# Mutations in a minibinder against a WXG100 family protein

The starting design is an 81-residue minibinder that lays its third and fourth helices along a largely helical surface of a WXG100 family type VII secretion target from Catenuloplanes.

Target sequence: MTGPGNELFLNPERAAQGARDLTDAGSDFLSQQKSVGAQIQSLSSGPPWGADEIGAAFETKYRQIETQVLQGWEKLGTYLEDLGESATHAVQQSTATEEANDVIVRQAWRSS

Starting binder sequence: SDKEMLEKIAEKYPQLKEHTDETIKNLEELPPGSERLQKIVALLLKSALSIADKNPNEEINEIAIAAILIAASKIAAIFAQ

At one end of the interface, binder R36 hydrogen-bonds to the target backbone, while binder L37, I40, I75 and F79 meet a patch that includes target W49, F58 and Y62. Toward the other end, binder I51, I60, I63 and A64 cover target F29, W73, L76, Y79 and L80.

All structures and binding effects here are model predictions, and experiments might show otherwise. Each mutant is made from, and compared with, the best design so far, called the baseline.

## L43M + I60E + I78S

The L43M + I60E + I78S mutant is predicted to bind far more weakly. In the baseline, binder L43 touches target V36 and Q39, I60 touches target Y79 and L80, and I78 touches target K61 and I65. The mutant cannot be placed reliably. Burying a charge at position 60 may be costly, but no mutation is isolated.

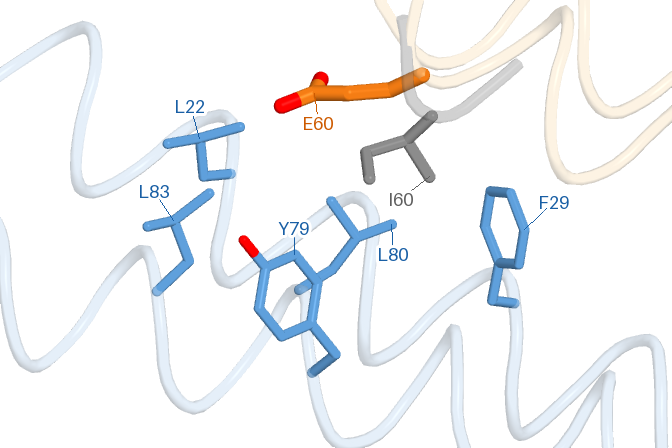
I60E overlaid on the baseline pose near target Y79 and L80, with the old side chain gray, the new one orange and target residues blue. Dashes in these pictures mark polar contacts in a single prediction; some don't hold up in repeat predictions, and the text doesn't count them.

## S50Y + I51F + A71S

With S50Y + I51F + A71S, the modelled interface deteriorates. Binder Y50 gains a hydrogen bond to target D28, F51 trades target W73 for D28 and Q32, and S71 still meets target V69. Binder K54 also forms a salt bridge with target D28. The new polar contacts apparently fail to offset the losses, which include binder S47's hydrogen bond to target Q32.

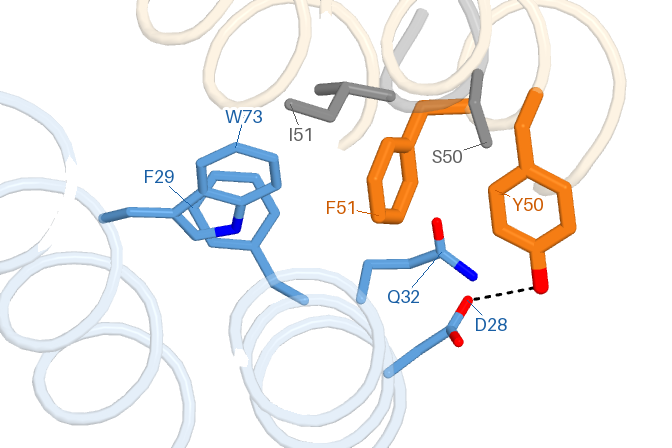
S50Y and I51F beside target D28, F29, Q32 and W73.

## A64F

A64F increases predicted affinity and becomes the baseline. The alanine on helix 4 reaches only target F29, whereas phenylalanine also reaches W73 and L76. The ring probably fills a hydrophobic hollow, outweighing the loss of binder S47's hydrogen bond to target Q32.

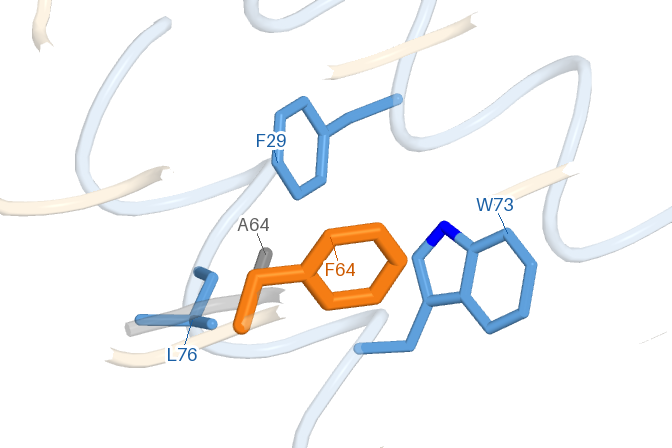
A64F among target F29, W73 and L76.

## A67F

A67F leaves predicted affinity about the same and is not kept. Binder A67 only grazes target V69, while the ring lies against V69, G72, W73 and L76. Binder I51 loses target W73 and binder L43 loses target V36, so packing may simply be redistributed.

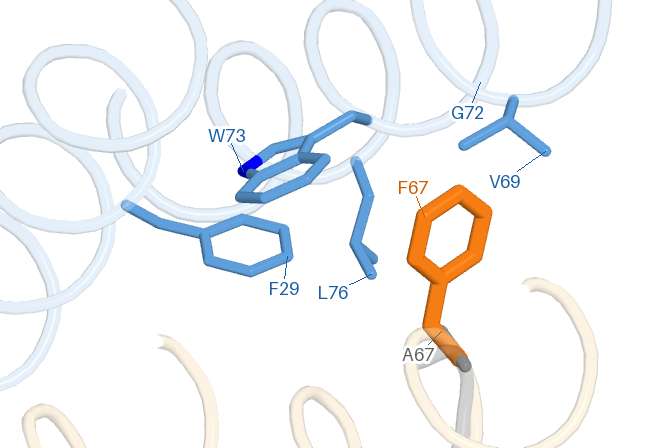
A67F near target V69, G72, W73 and L76, with the old binder overlaid on the new pose.

## N55M

N55M is computed to be unfavorable. This binder loop residue keeps target F29 and exchanges A25 for L80, while binder N57 loses its contact with L80. Methionine may displace its neighbors, or suit the loop less well than asparagine does.

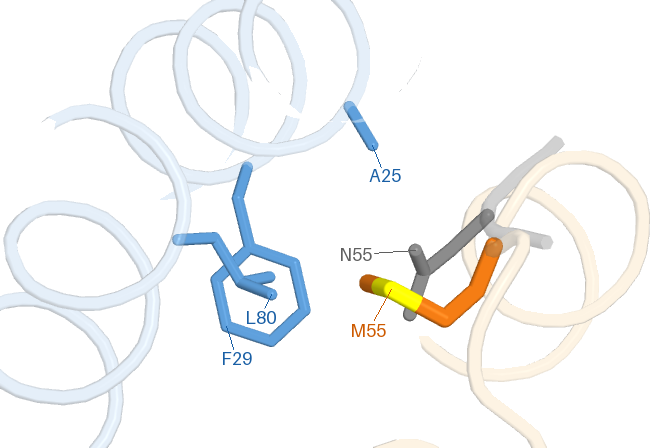
N55M with target A25, F29 and L80.

## I75Y

With I75Y, the modelled interaction gets much weaker. Isoleucine on helix 4 rests against target Y62 and I65, and tyrosine keeps Y62 but leaves I65 for V69. A long ring with a polar tip seems a poor match for this site.

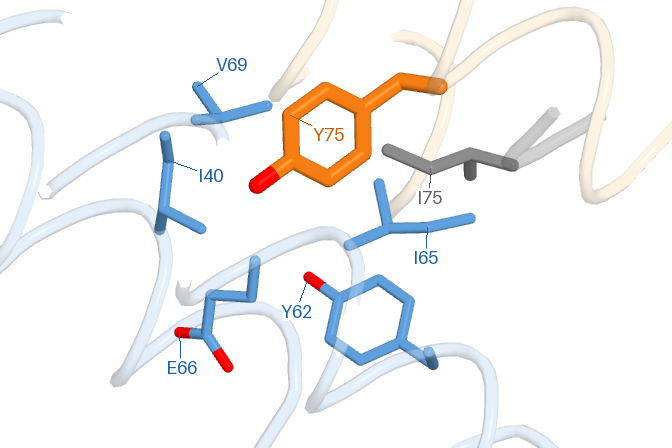
I75Y near target Y62, I65 and V69.

## K39R + I51L

The K39R + I51L mutant is predicted to bind more tightly, and both mutations enter the baseline. Binder R39 contacts target L43 just as lysine does. Binder L51, also on helix 3, retains target F29, Q32 and W73 and adds D28. This suggests that leucine's shape fits better, although the mutations are not tested separately.

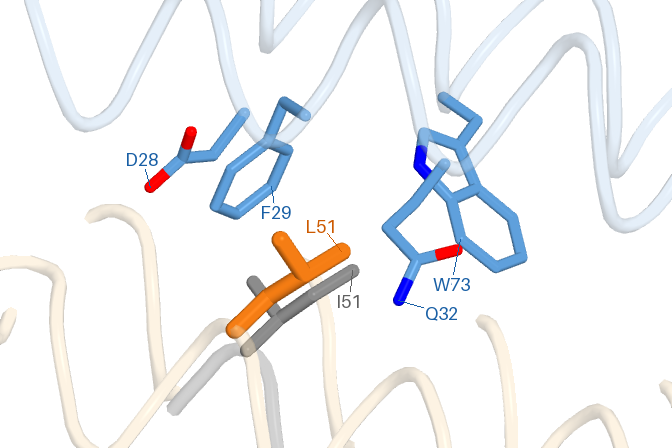
I51L against target D28, F29, Q32 and W73.

## F64K + I70T

Predicted affinity decreases with F64K + I70T. Binder K64 hydrogen-bonds to the backbone of target A25 but gives up the ring's contacts with W73 and L76. Binder position 70 has no lasting target contact as either residue. Lost aromatic packing is the likelier cause, though threonine could also unsettle the helix.

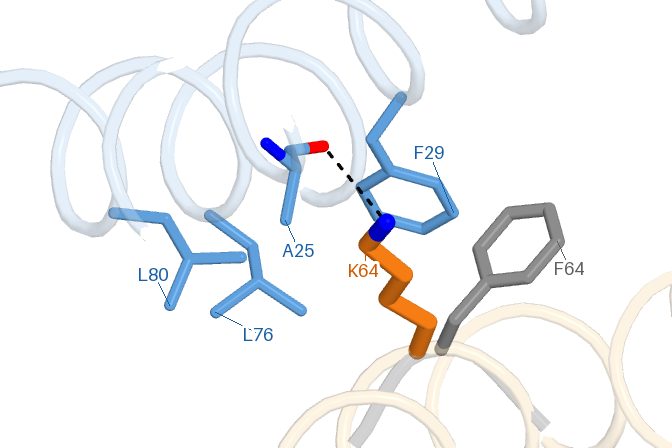
F64K near target A25, F29, L76 and L80, with the old binder overlaid on the new pose.

## F64Y + I68L + K74E

The modelled interface deteriorates sharply with F64Y + I68L + K74E. Binder Y64 keeps target W73 and L76 but loses F29. Binder L68 draws back from target W73, and E74 from target I65. Packing loosens along helix 4, and each mutation's share is unclear.

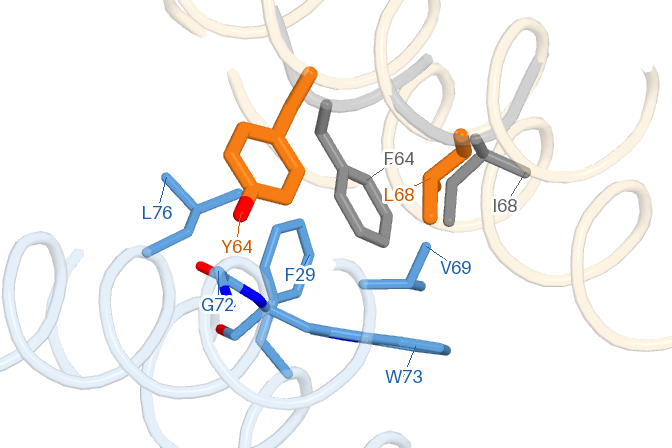
F64Y and I68L facing target F29, V69, W73 and L76.

## R39K + K74N + I78A

With R39K + K74N + I78A, the modelled interface improves, giving a new baseline with the original lysine at position 39. Binder K39 still meets target L43, N74 only brushes target I65, and A78 keeps target F58 but loses K61. Binder L37 gains target F58 and Y62, while binder R36 loses some hydrogen bonds to the target backbone. Smaller side chains may let this end settle differently, but the contacts do not clearly explain the gain.

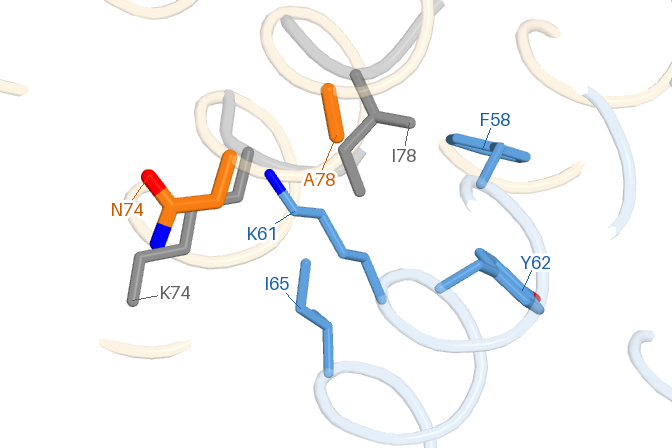
K74N and I78A beside target F58, K61, Y62 and I65.

## L43V + I60Y

L43V + I60Y is computed to be highly unfavorable. Binder L43 normally meets target V36 and Q39, and binder I60 meets target L76, Y79 and L80. Neither replacement stays in contact, and the binder shifts position. Valine may be too short for its site and tyrosine too bulky for its own.

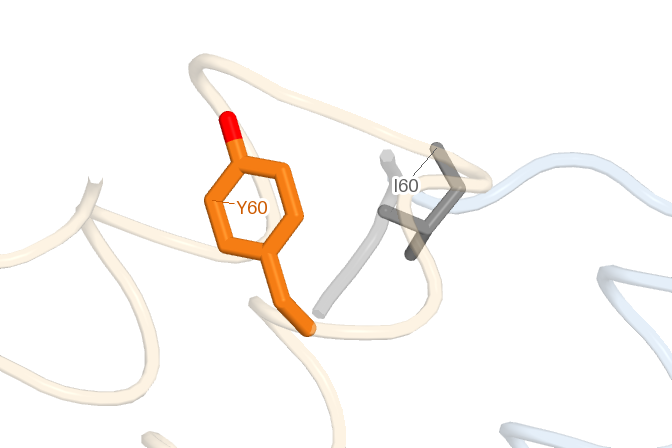
I60Y with the old binder overlaid on the new pose and no target residue near enough to draw.

## I60D + N61V + F79I

Predicted affinity decreases steeply with I60D + N61V + F79I. Binder D60 hardly reaches target L76 and Y79 and loses L80. Binder position 61 loses a marginal contact with target F29, while I79 keeps target F58. A short, charged side chain on a hydrophobic patch is the most plausible cause, though it is not isolated.

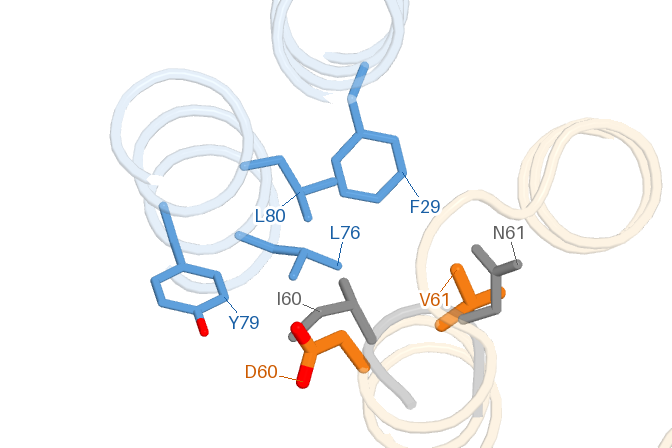
I60D and N61V near target F29, L76, Y79 and L80.

## L37M + I40V

The L37M + I40V mutant is predicted to bind much more weakly. In the baseline, binder L37 nestles against target W49, F58 and Y62, and binder I40 against target I40, L43 and Y62. No dependable arrangement emerges for the mutant. Both replacements are hydrophobic, which suggests that this patch is also sensitive to shape.

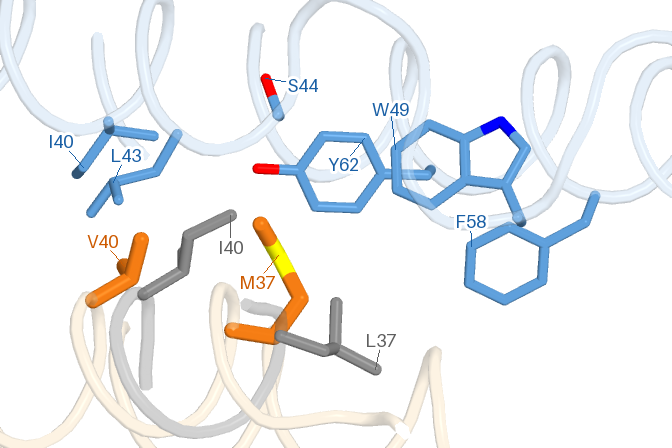
L37M and I40V with target I40, L43, W49, F58 and Y62.

## I63K

With I63K, the modelled interaction is essentially unchanged, and the baseline stays. Lysine loses isoleucine's contact with target L76, while binder S47 gains a hydrogen bond to target Q32. Position 63 probably lies at the rim, where a charge can point into solvent.

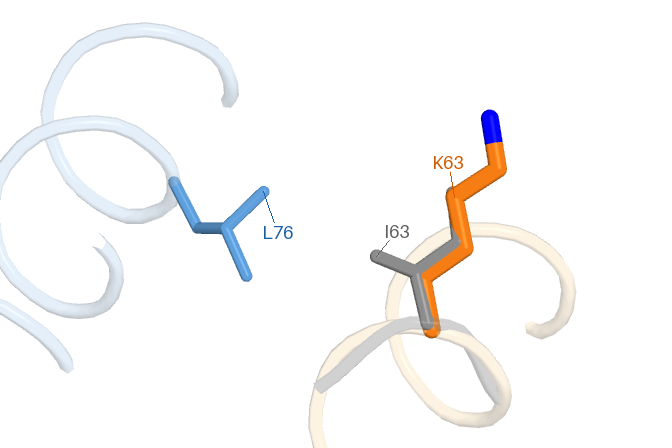
I63K next to target L76.

## I40G + F79A

I40G + F79A makes the modelled interaction far weaker. It strips away the binder side chain that meets target I40, L43 and Y62, along with the ring that meets target F58, and the resulting placement is uncertain. Lost hydrophobic bulk and glycine's tendency to destabilize helices could both contribute.

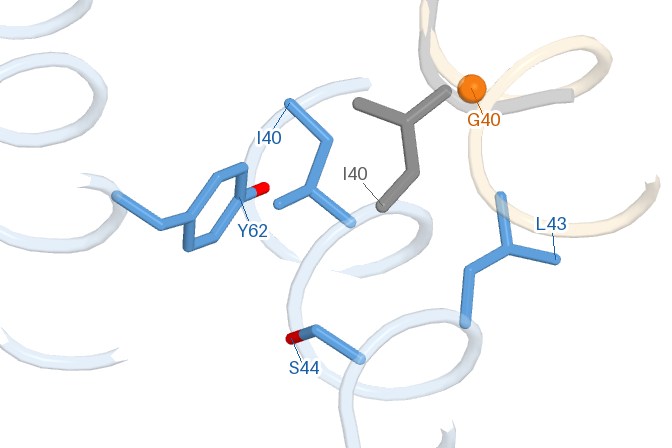
I40G overlaid on the baseline pose near target I40, L43 and Y62.

## L44F + I75Y

L44F + I75Y is computed to be strongly unfavorable. In the baseline, binder L44 lightly touches target V36, I40, V69 and W73, and binder I75 sits on target Y62 and I65. The mutant gives no trustworthy complex to inspect. I75Y alone is very costly in an earlier baseline, so the effect of L44F remains unknown.

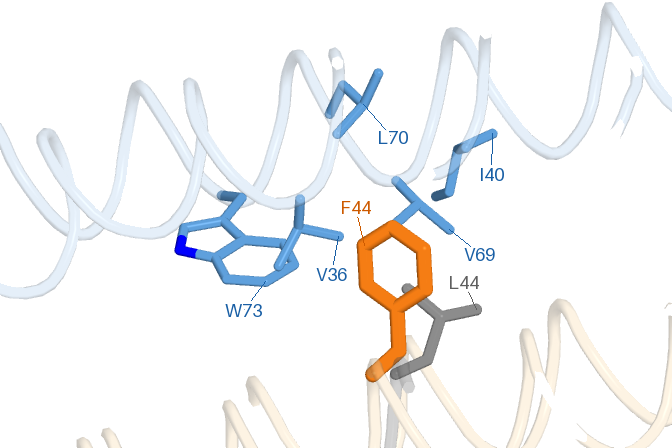
L44F overlaid on the baseline pose near target V36, I40, V69 and W73.

## Final design: I51L + A64F + K74N + I78A

The best design carries I51L + A64F + K74N + I78A. It is predicted to bind far more tightly than the starting design, and its interface is modelled with confidence.

Final binder sequence: SDKEMLEKIAEKYPQLKEHTDETIKNLEELPPGSERLQKIVALLLKSALSLADKNPNEEINEIFIAAILIAASNIAAAFAQ

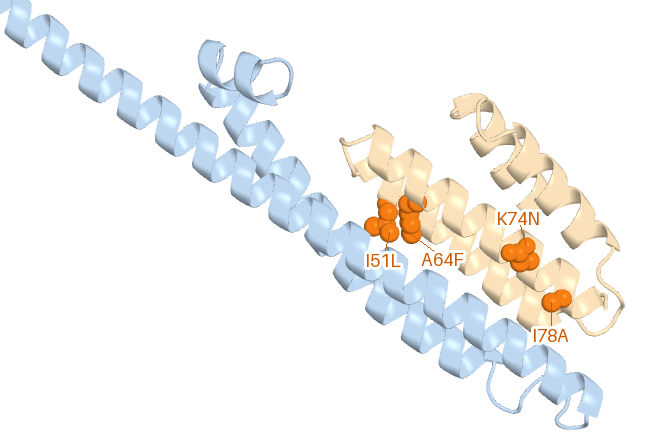
The final complex, with the target pale blue, the binder pale orange and side chains that differ from the start as orange spheres.

## What this target wants from a binder

The predictions favor closely fitted hydrophobic side chains on two patches. Around target F29, W73, L76 and L80, they favor binder F64, the only gain traced to a single mutation, supported by aliphatic L51 and I60. Around target L43, W49, F58 and Y62, they favor keeping binder L37, I40, I75 and F79. Binder L43 spans the gap between the patches, and smaller residues are accommodated at binder positions 74 and 78.

On the binder, the predictions argue against tyrosine at 75 and methionine at 55. Combined mutants also caution, less directly, against charge or tyrosine at 60 and 64 and against shortening residue 40. Lysine at 63 and phenylalanine at 67 make little difference. Added contacts or hydrogen bonds do not by themselves raise predicted affinity, which appears to depend more on how well the central hydrophobic side chains fit.